# Antibody swaps against a citrate lyase acyl carrier protein

A glutamate on a strand, flanked in sequence by two hydrophobic residues, is the landmark of this site on the citrate lyase acyl carrier protein from an unclassified Desulfovibrio. Nearby lie a polar loop and a helix rich in positive charge. The binder is an antibody Fv with a heavy chain (HC) and a light chain (LC). All structures and binding effects here are model predictions, so experiments might show something different.

Target sequence, possibly one domain of the protein: MHLSKIGEAGSAERGDILVTVTPAQEAGIQVELTGKPVILKQFGRQIKELIAETAAKSGVQHALISAKDGGALDCTIKARVRAAIQRAV

Starting design: VH: QVQLQQSGPELVKPGASVKISCKASGYNFTGYILSWVKQRPGEGPEWIGRILPAPGSASSTGKFKDKATLTADKSSNTAYIHLSSLTSEDSAVYFCARIGPYLAMGYWGQGTTLTVSS VL: DIQMTQSPASLSASVGEAVTITCRLSENVWDEVAWYQQKQGKSPQLLVYRASKLAEGVPSRFSGSGSGTQFSLKINSLQPEDFGTYYCQHYLQPPYTFGGGTKLEIK

A model of the two together, with the target as the first chain:
């Protein structure tokens, strides 16, 4: 899959996640995650992995993904990642 | 080849403001996080914050929230740090750094020395 | 903020010796640790990322290990160009804090 522009989905509101996908040249999917410290200390790696896995399953190989987590459920995270990718094509 | 070229040294008086630039070349400026790091003489590096050049969004630590403003100009591939209300505690070398590989900081500017002196 | 404590603060060693520098973190960062070398008056240079992966061009005498809250950088068979200051850093989430450093001096 080829990413040609920035794509964004969601919001930083409670129960949501704001996902921004930017094309990158270097191999791999790089995920920066921000949010409430207590949640990120417990679940931050898992959320990063879910974001990266969702993007890879969508066919992305090279991207910078920035996410601001408002406490989203896994299903919301996946939906926002997919939507942001579609908007970056 | 990735290059980060910073503006030259600054000598300023307390209470003034300064803007340090970091001009990027050799890569897609908007595709990578760019961080700013402060290092006082004899001390370790201190992470100030970072900018995502594509959306233009920045964040910094609470310590620097009212001290530093991070911006990027996509048309000139240049990032800036604006430091305000300078005191002698702000005297340091300031570095810009780009991520890669992953979120590790693999590419650094040469540093900009800021001296705040009356 | 995740605190990073490096030890030792300084050490001296002879060319050909092996040294180990450690970094202890206040919280689990999995493998999201980098190590840097800084020569006097120069910018830091990346040595290791993801706890154990060598950056491009870094000699194989450098190795990183660890996960979770404790990490080490080992330098086998020290060379004269290895003296300087070494820093660990985590990048799990902002702020991306650095350790206080380990100054390595050649005897």
């Amino acid at each position: 899959m080829h990413l040609s522009k920035i794509g964004e989905a969601g919001s930083a509101e409670r129960g949501d996640i704001l996902v921004t996908v930017t094309p990158a040249q270097e191999a791999g999917i790089q995920v920066e995650l921000t949010g409430k410290p207590v949640i990120l200390k417990q679940f931050g790696r898992q959320i990063k992995e879910l974001i990266a896995e969702t993007a890879a399953k969508s066919g992305v190989q090279h991207a910078l993904i920035s996410a601001k987590d408002g406490g989203a459920l896994d299903c919301t995270i996946k939906a926002r990642v997919r939507a942001a990718i579609q908007r970056a094509v | 080849q990735v290059q980060l070229q910073q503006s030259g040294p600054e000598l300023v008086k307390p209470g003034a403001s300064v803007k340090i630039s970091c001009k990027a070349s050799g890569y897609n400026f908007t595709g990578y996080i760019l961080s700013w790091v402060k290092q006082r003489p004899g001390e370790g590096p201190e992470w100030i914050g970072r900018i995502l050049p594509a959306p233009g969004s920045a964040s910094s630590t609470g310590k620097f929230k009212d001290k530093a403003t991070l911006t990027a100009d996509k048309s000139s591939n240049t990032a800036y740090i604006h430091l305000s209300s300078l005191t002698s505690e702000d005297s340091a070398v300031y570095f810009c750094a780009r991520i890669g590989p992953y979120l590790a900081m693999g590419y650094w500017g040469q540093g900009t020395t800021l001296t705040v002196s009356s | 903020d995740i605190q990073m404590t490096q030890s030792p603060a300084s050490l001296s060693a002879s060319v050909g010796e092996a040294v180990t520098i450690t970094c202890r973190l206040s919280e689990n960062v999995w493998d999201e640790v980098a190590w840097y070398q800084q020569k006097q008056g120069k910018s830091p240079q990346l040595l290791v990322y993801r706890a154990s992966k060598l950056a491009e061009g870094v000699p194989s005498r450098f190795s990183g290990s660890g996960s979770g809250t404790q990490f080490s950088l080992k330098i086998n068979s020290l060379q004269p160009e290895d003296f300087g200051t070494y820093y660990c850093q985590h990048y799990l989430q902002p702020p991306y804090t650095f350790g206080g450093g380990t100054k390595l001096e050649i005897k």

Numbering is sequential along each chain, and residues without an HC or LC label belong to the target. Each design is built on the baseline, the best design so far.

## HC Arg50→Leu

Q: How does HC Arg50→Leu fare in CDR-H2?

A: It scores far below the baseline. HC Arg50 lies against the landmark glutamate, target Glu32, and forms a salt bridge with it. With leucine, no reliable pose emerges, probably because a shorter, uncharged side chain leaves the acid without its partner.

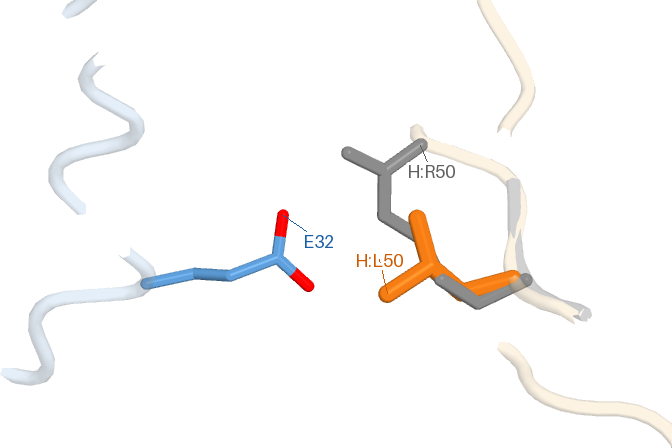
HC Arg50→Leu, overlaid on the earlier pose beside target Glu32, with the old side chain gray, the new one orange and target residues blue. These views use one predicted model apiece and draw its polar contacts as dashes; some don't hold up in repeat predictions, and the text doesn't count them.

## HC Asn28→Thr + HC Leu103→Met

Q: What comes of HC Asn28→Thr + HC Leu103→Met?

A: By the score, the pair is far inferior. In the baseline, HC Asn28 rests on target Gln25 and HC Leu103 on Val31. Threonine branches near the backbone and methionine is more flexible than leucine, so either might spoil a fit. The modelled complex is too uncertain to say which.

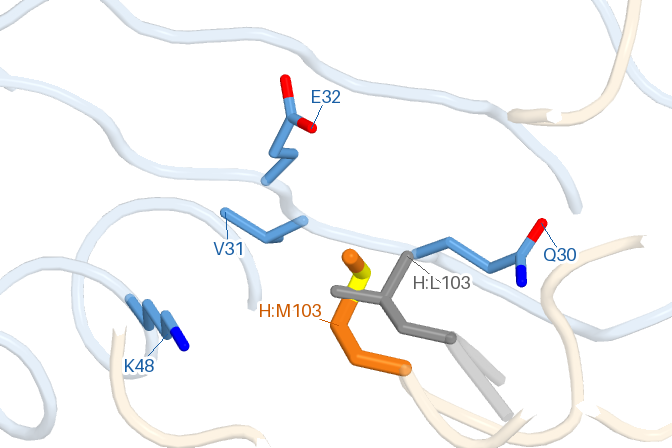
HC Leu103→Met with target Gln30, Val31, Glu32 and Lys48.

## HC Ala54→Val + HC Leu103→Val

Q: What do two valines do, HC Ala54→Val + HC Leu103→Val?

A: This design falls far below the baseline in score, and its placement is uncertain. One swap adds bulk where HC Ala54 meets target Thr22, and the other shortens the side chain touching Val31. Crowding or lost reach could be responsible.

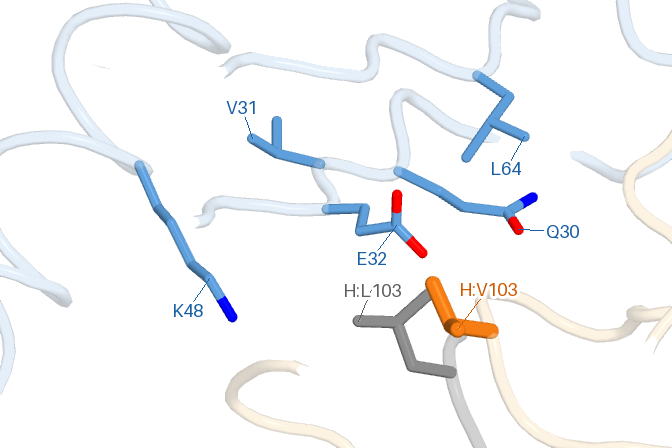
HC Leu103→Val among target Gln30, Val31, Glu32, Lys48 and Leu64.

## HC Leu52→Gln

Q: Where does HC Leu52→Gln land?

A: It scores below the baseline, with no dependable pose. HC Leu52 only grazes target Glu32 and Ser66, so its contacts explain little. A hydrophobic side chain may help support CDR-H2 here.

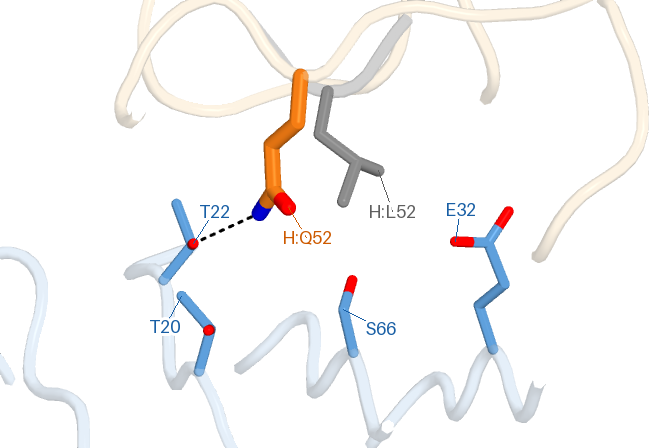
HC Leu52→Gln near target Thr20, Thr22, Glu32 and Ser66.

## HC Tyr107→His + LC Tyr96→Phe

Q: What follows from HC Tyr107→His + LC Tyr96→Phe, one swap in each CDR3?

A: The result is far inferior by the score and cannot be placed with confidence. HC Tyr107 merely brushes target Glu26, while LC Tyr96 hydrogen-bonds to Glu32 through a hydroxyl that phenylalanine lacks. That loss may contribute, but so may the histidine.

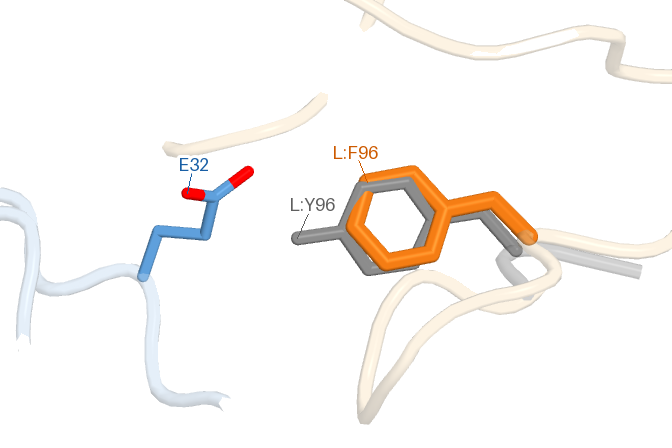
LC Tyr96→Phe beside target Glu32.

## LC Glu32→Gln

Q: How does the design respond to LC Glu32→Gln in CDR-L1?

A: It scores far below the baseline. LC Glu32 forms a salt bridge with target Lys48 on the basic helix. Glutamine keeps the shape but drops the charge, and the pose becomes unreliable, which suggests that the charge itself matters.

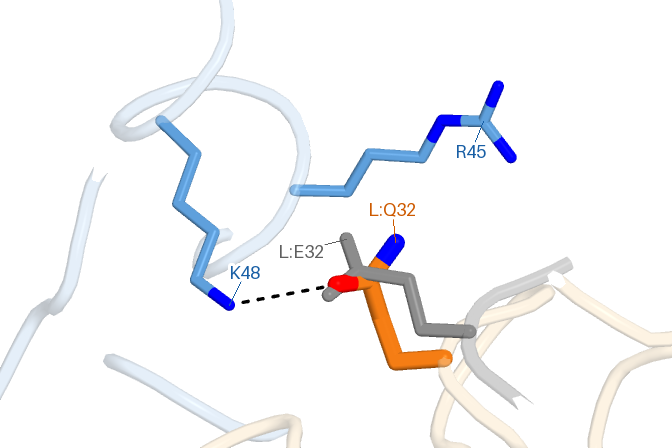
LC Glu32→Gln with target Arg45 and Lys48.

## HC Ile33→Val

Q: What is the effect of HC Ile33→Val in CDR-H1?

A: The score puts it far below the baseline. HC Ile33 fits against target Glu32 and Leu64. Valine is just one carbon smaller, yet no convincing complex is predicted, so the fit seems to need isoleucine's full reach.

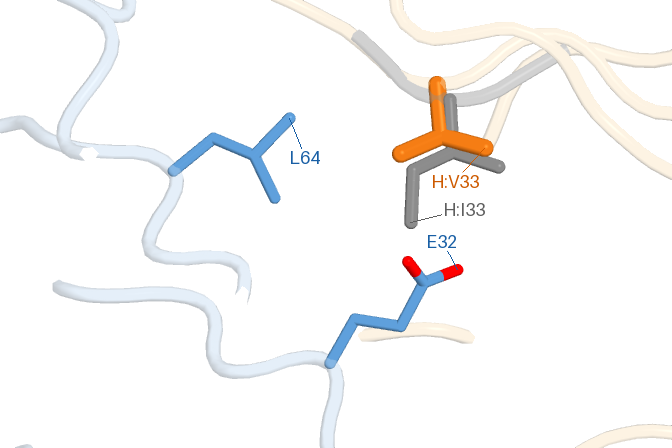
HC Ile33→Val next to target Glu32 and Leu64.

## HC Gly31→Ser + LC Gln93→Tyr

Q: What comes of HC Gly31→Ser + LC Gln93→Tyr?

A: The pair scores far above the baseline and replaces it. HC Gly31 only skims the target, whereas serine hydrogen-bonds to the backbone of Pro23. LC Tyr93 keeps the glutamine's contact with Leu40, offering a ring that plausibly suits leucine better. HC Asn28 also gains a backbone hydrogen bond to Gln25, and HC Leu52 settles against Ser66. Neither swap can claim the gain alone.

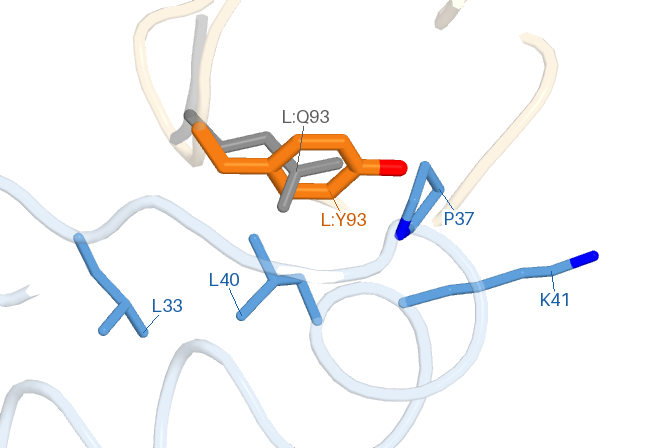
LC Gln93→Tyr with target Leu33, Pro37, Leu40 and Lys41.

## HC Ala54→Trp + LC Tyr96→Gly

Q: How does HC Ala54→Trp + LC Tyr96→Gly compare?

A: It is far inferior by the score. Tryptophan presses on target Ile6, which alanine hardly reaches, but glycine gives up the hydrogen bond to Glu32 and holds no stable contact. Although HC Ile99 now meets Leu64, contacts from HC Asn28 to Gln25 and HC Tyr32 to Glu26 weaken, as does the packing of HC Arg50 on Glu32. The added bulk, the vacated space or both may shift the interface.

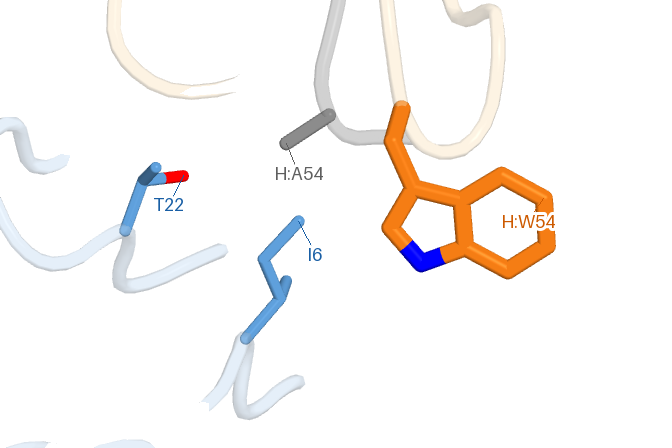
HC Ala54→Trp near target Ile6 and Thr22.

## HC Tyr102→Phe

Q: What happens with HC Tyr102→Phe in CDR-H3?

A: It scores about level with the baseline, which stays. The tyrosine leans on target Gln30, and the phenylalanine hydrogen-bonds to that residue through its backbone. The hydroxyl appears dispensable.

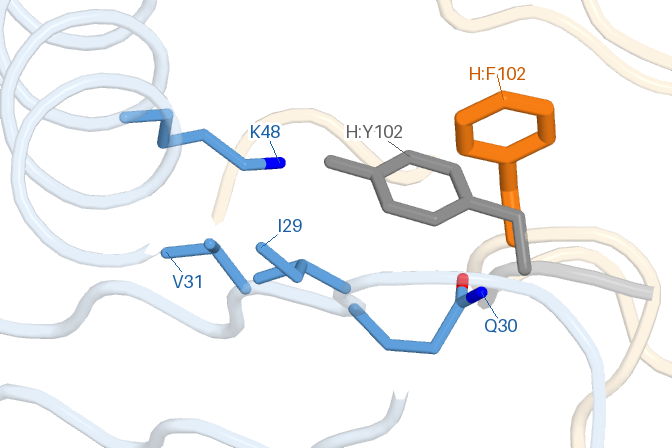
HC Tyr102→Phe with target Ile29, Gln30, Val31 and Lys48.

## HC Arg50→Thr + LC Glu32→Tyr

Q: Where does HC Arg50→Thr + LC Glu32→Tyr leave the design?

A: It scores far below the baseline and lacks a trustworthy pose. The swaps remove the charges behind two salt bridges, HC Arg50 to target Glu32 and LC Glu32 to target Lys48. This agrees with the single swaps that neutralize each position.

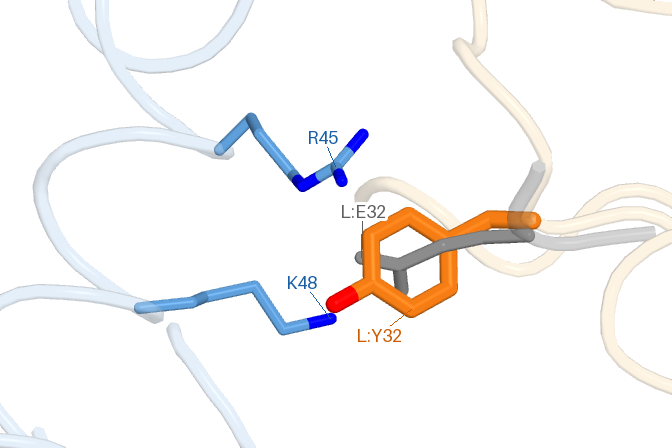
LC Glu32→Tyr, overlaid on the earlier pose beside target Arg45 and Lys48.

## HC Tyr32→Ala + HC Pro101→Val

Q: What is the outcome of HC Tyr32→Ala + HC Pro101→Val?

A: Superior by the score, this design becomes the baseline. Alanine gives up the tyrosine's packing on target Gln25 and Glu26 and its hydrogen bond to the Glu26 backbone, and only grazes Leu64. HC Val101, like the proline, touches the target lightly.

Nearby, HC Gly100 gains a backbone hydrogen bond to Gln30 and HC Leu103 packs against Val31, while HC Ser31 loses its bond to Pro23 and HC Tyr102 eases off Gln30. CDR-H3 may be settling differently on the strand, but the contacts do not clearly explain the gain.

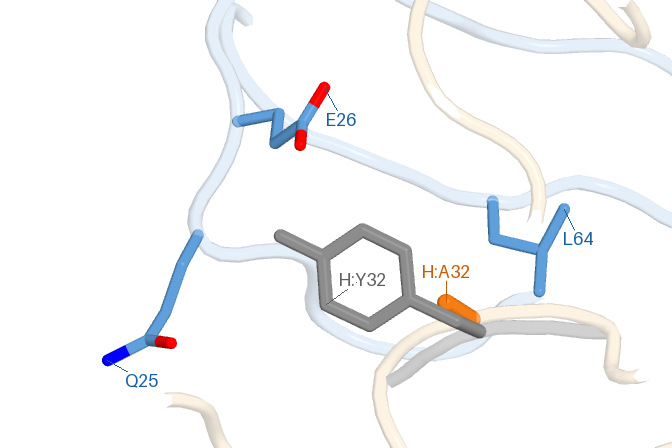
HC Tyr32→Ala with target Gln25, Glu26 and Leu64.

## LC Trp30→Tyr + LC Tyr93→Phe

Q: How does the aromatic exchange LC Trp30→Tyr + LC Tyr93→Phe turn out?

A: It scores below the baseline. LC Tyr30 still lies against target Arg45, though with a smaller ring. LC Phe93 keeps Leu40 but trades Lys41 for Gly44 and Lys48. LC Arg50 moves away from the like-charged Arg45, which should help, but HC Asn28 loses its bond to Gln25 and HC Leu103 its packing on Val31. These distant losses hint at a shifted pose.

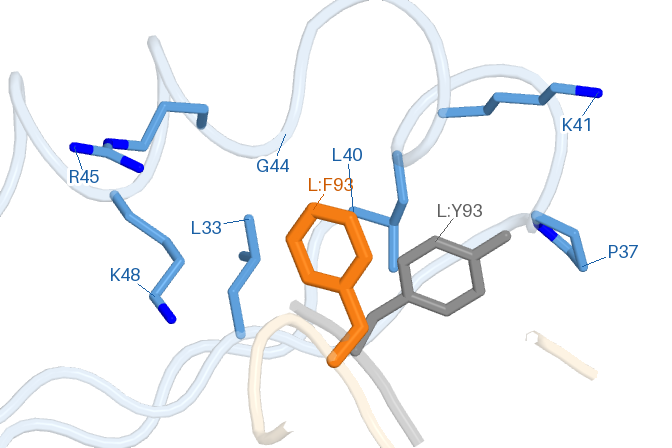
LC Tyr93→Phe among target Leu33, Pro37, Leu40, Lys41, Gly44, Arg45 and Lys48.

## HC Tyr102→Asp + LC Pro94→Asp

Q: What do two aspartates do, HC Tyr102→Asp + LC Pro94→Asp?

A: The score rates this design far inferior. HC Asp102 makes a backbone hydrogen bond to target Gln30, which the tyrosine now only brushes. LC Asp94 loses the proline's packing on Thr34, barely reaching it or Leu33, and LC Tyr96 loses its bond to Glu32. Neither acid finds a salt bridge, and either may be costly so near target Glu32.

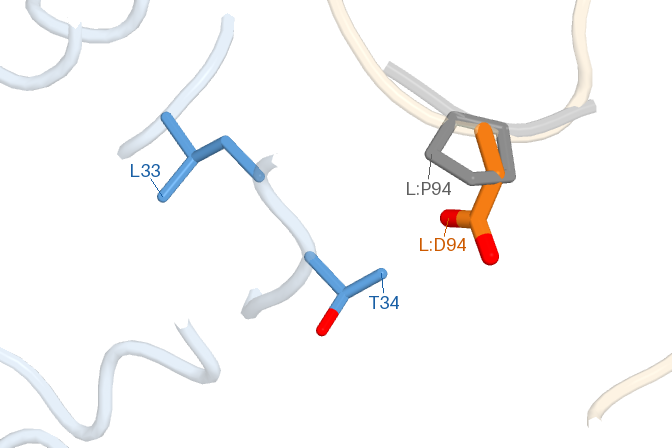
LC Pro94→Asp beside target Leu33 and Thr34.

## LC Pro94→Thr

Q: How does LC Pro94→Thr fare in CDR-L3?

A: It scores above the baseline and takes its place. Proline simply rests on target Thr34. Threonine hydrogen-bonds to Thr34, packs against Glu32 and pairs backbone to backbone with Leu33. Its hydroxyl and backbone NH, both absent in proline, probably suit this strand edge. HC Tyr27 also gains contact with Gln25, HC Arg50 a hydrogen bond to Ser66 and HC Leu103 a backbone bond to Gln30. LC Tyr96 loses its bond to Glu32, so that bond seems inessential here.

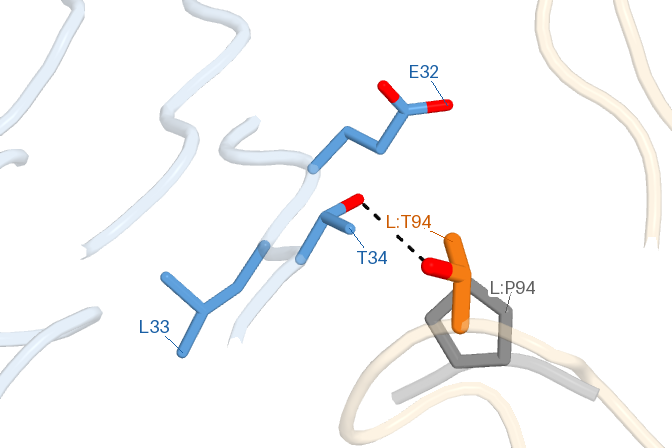
LC Pro94→Thr with target Glu32, Leu33 and Thr34.

## The final design

The best design carries HC Gly31→Ser + HC Tyr32→Ala + HC Pro101→Val + LC Gln93→Tyr + LC Pro94→Thr. It scores far above the start, and its interface is predicted with confidence.

Final sequence: VH: QVQLQQSGPELVKPGASVKISCKASGYNFTSAILSWVKQRPGEGPEWIGRILPAPGSASSTGKFKDKATLTADKSSNTAYIHLSSLTSEDSAVYFCARIGVYLAMGYWGQGTTLTVSS VL: DIQMTQSPASLSASVGEAVTITCRLSENVWDEVAWYQQKQGKSPQLLVYRASKLAEGVPSRFSGSGSGTQFSLKINSLQPEDFGTYYCQHYLYTPYTFGGGTKLEIK

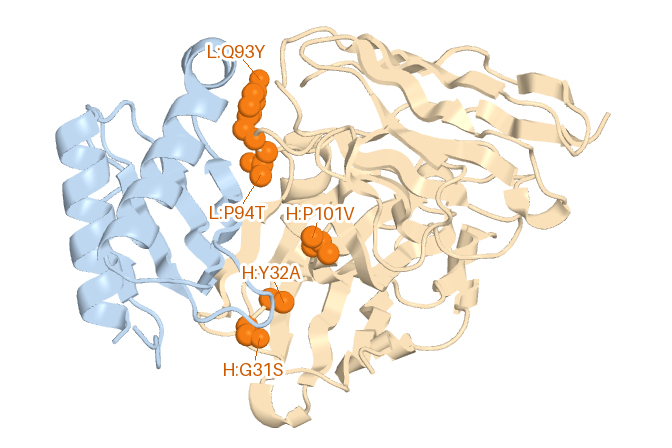
The final complex, with the target pale blue, the binder pale orange and side chains that differ from the start as orange spheres.

## What this target wants

The predictions favor matched charges: arginine at HC 50 for target Glu32, and glutamate at LC 32 for Lys48 and Arg45. Salt bridges from LC Asp31 to Arg45 and HC Arg98 to Glu26 also persist, though no swap tests them.

Along the strands, they favor isoleucine at HC 33 against Glu32 and Leu64, leucine at HC 52, and threonine at LC 94 to bond with Leu33 and Thr34. HC 102 accepts tyrosine or phenylalanine. Paired swaps give less certain support to HC Ser31, which ends up hydrogen-bonded to Gln25, HC Leu103 on Val31, LC Tyr93 on Leu40 and LC Trp30 on Arg45.

The predictions argue against neutralizing either tested salt bridge, shortening HC Ile33 or placing glutamine at HC 52. More tentatively, they discourage extra bulk at HC 54, replacing LC Tyr96, and adding acids near target Glu32.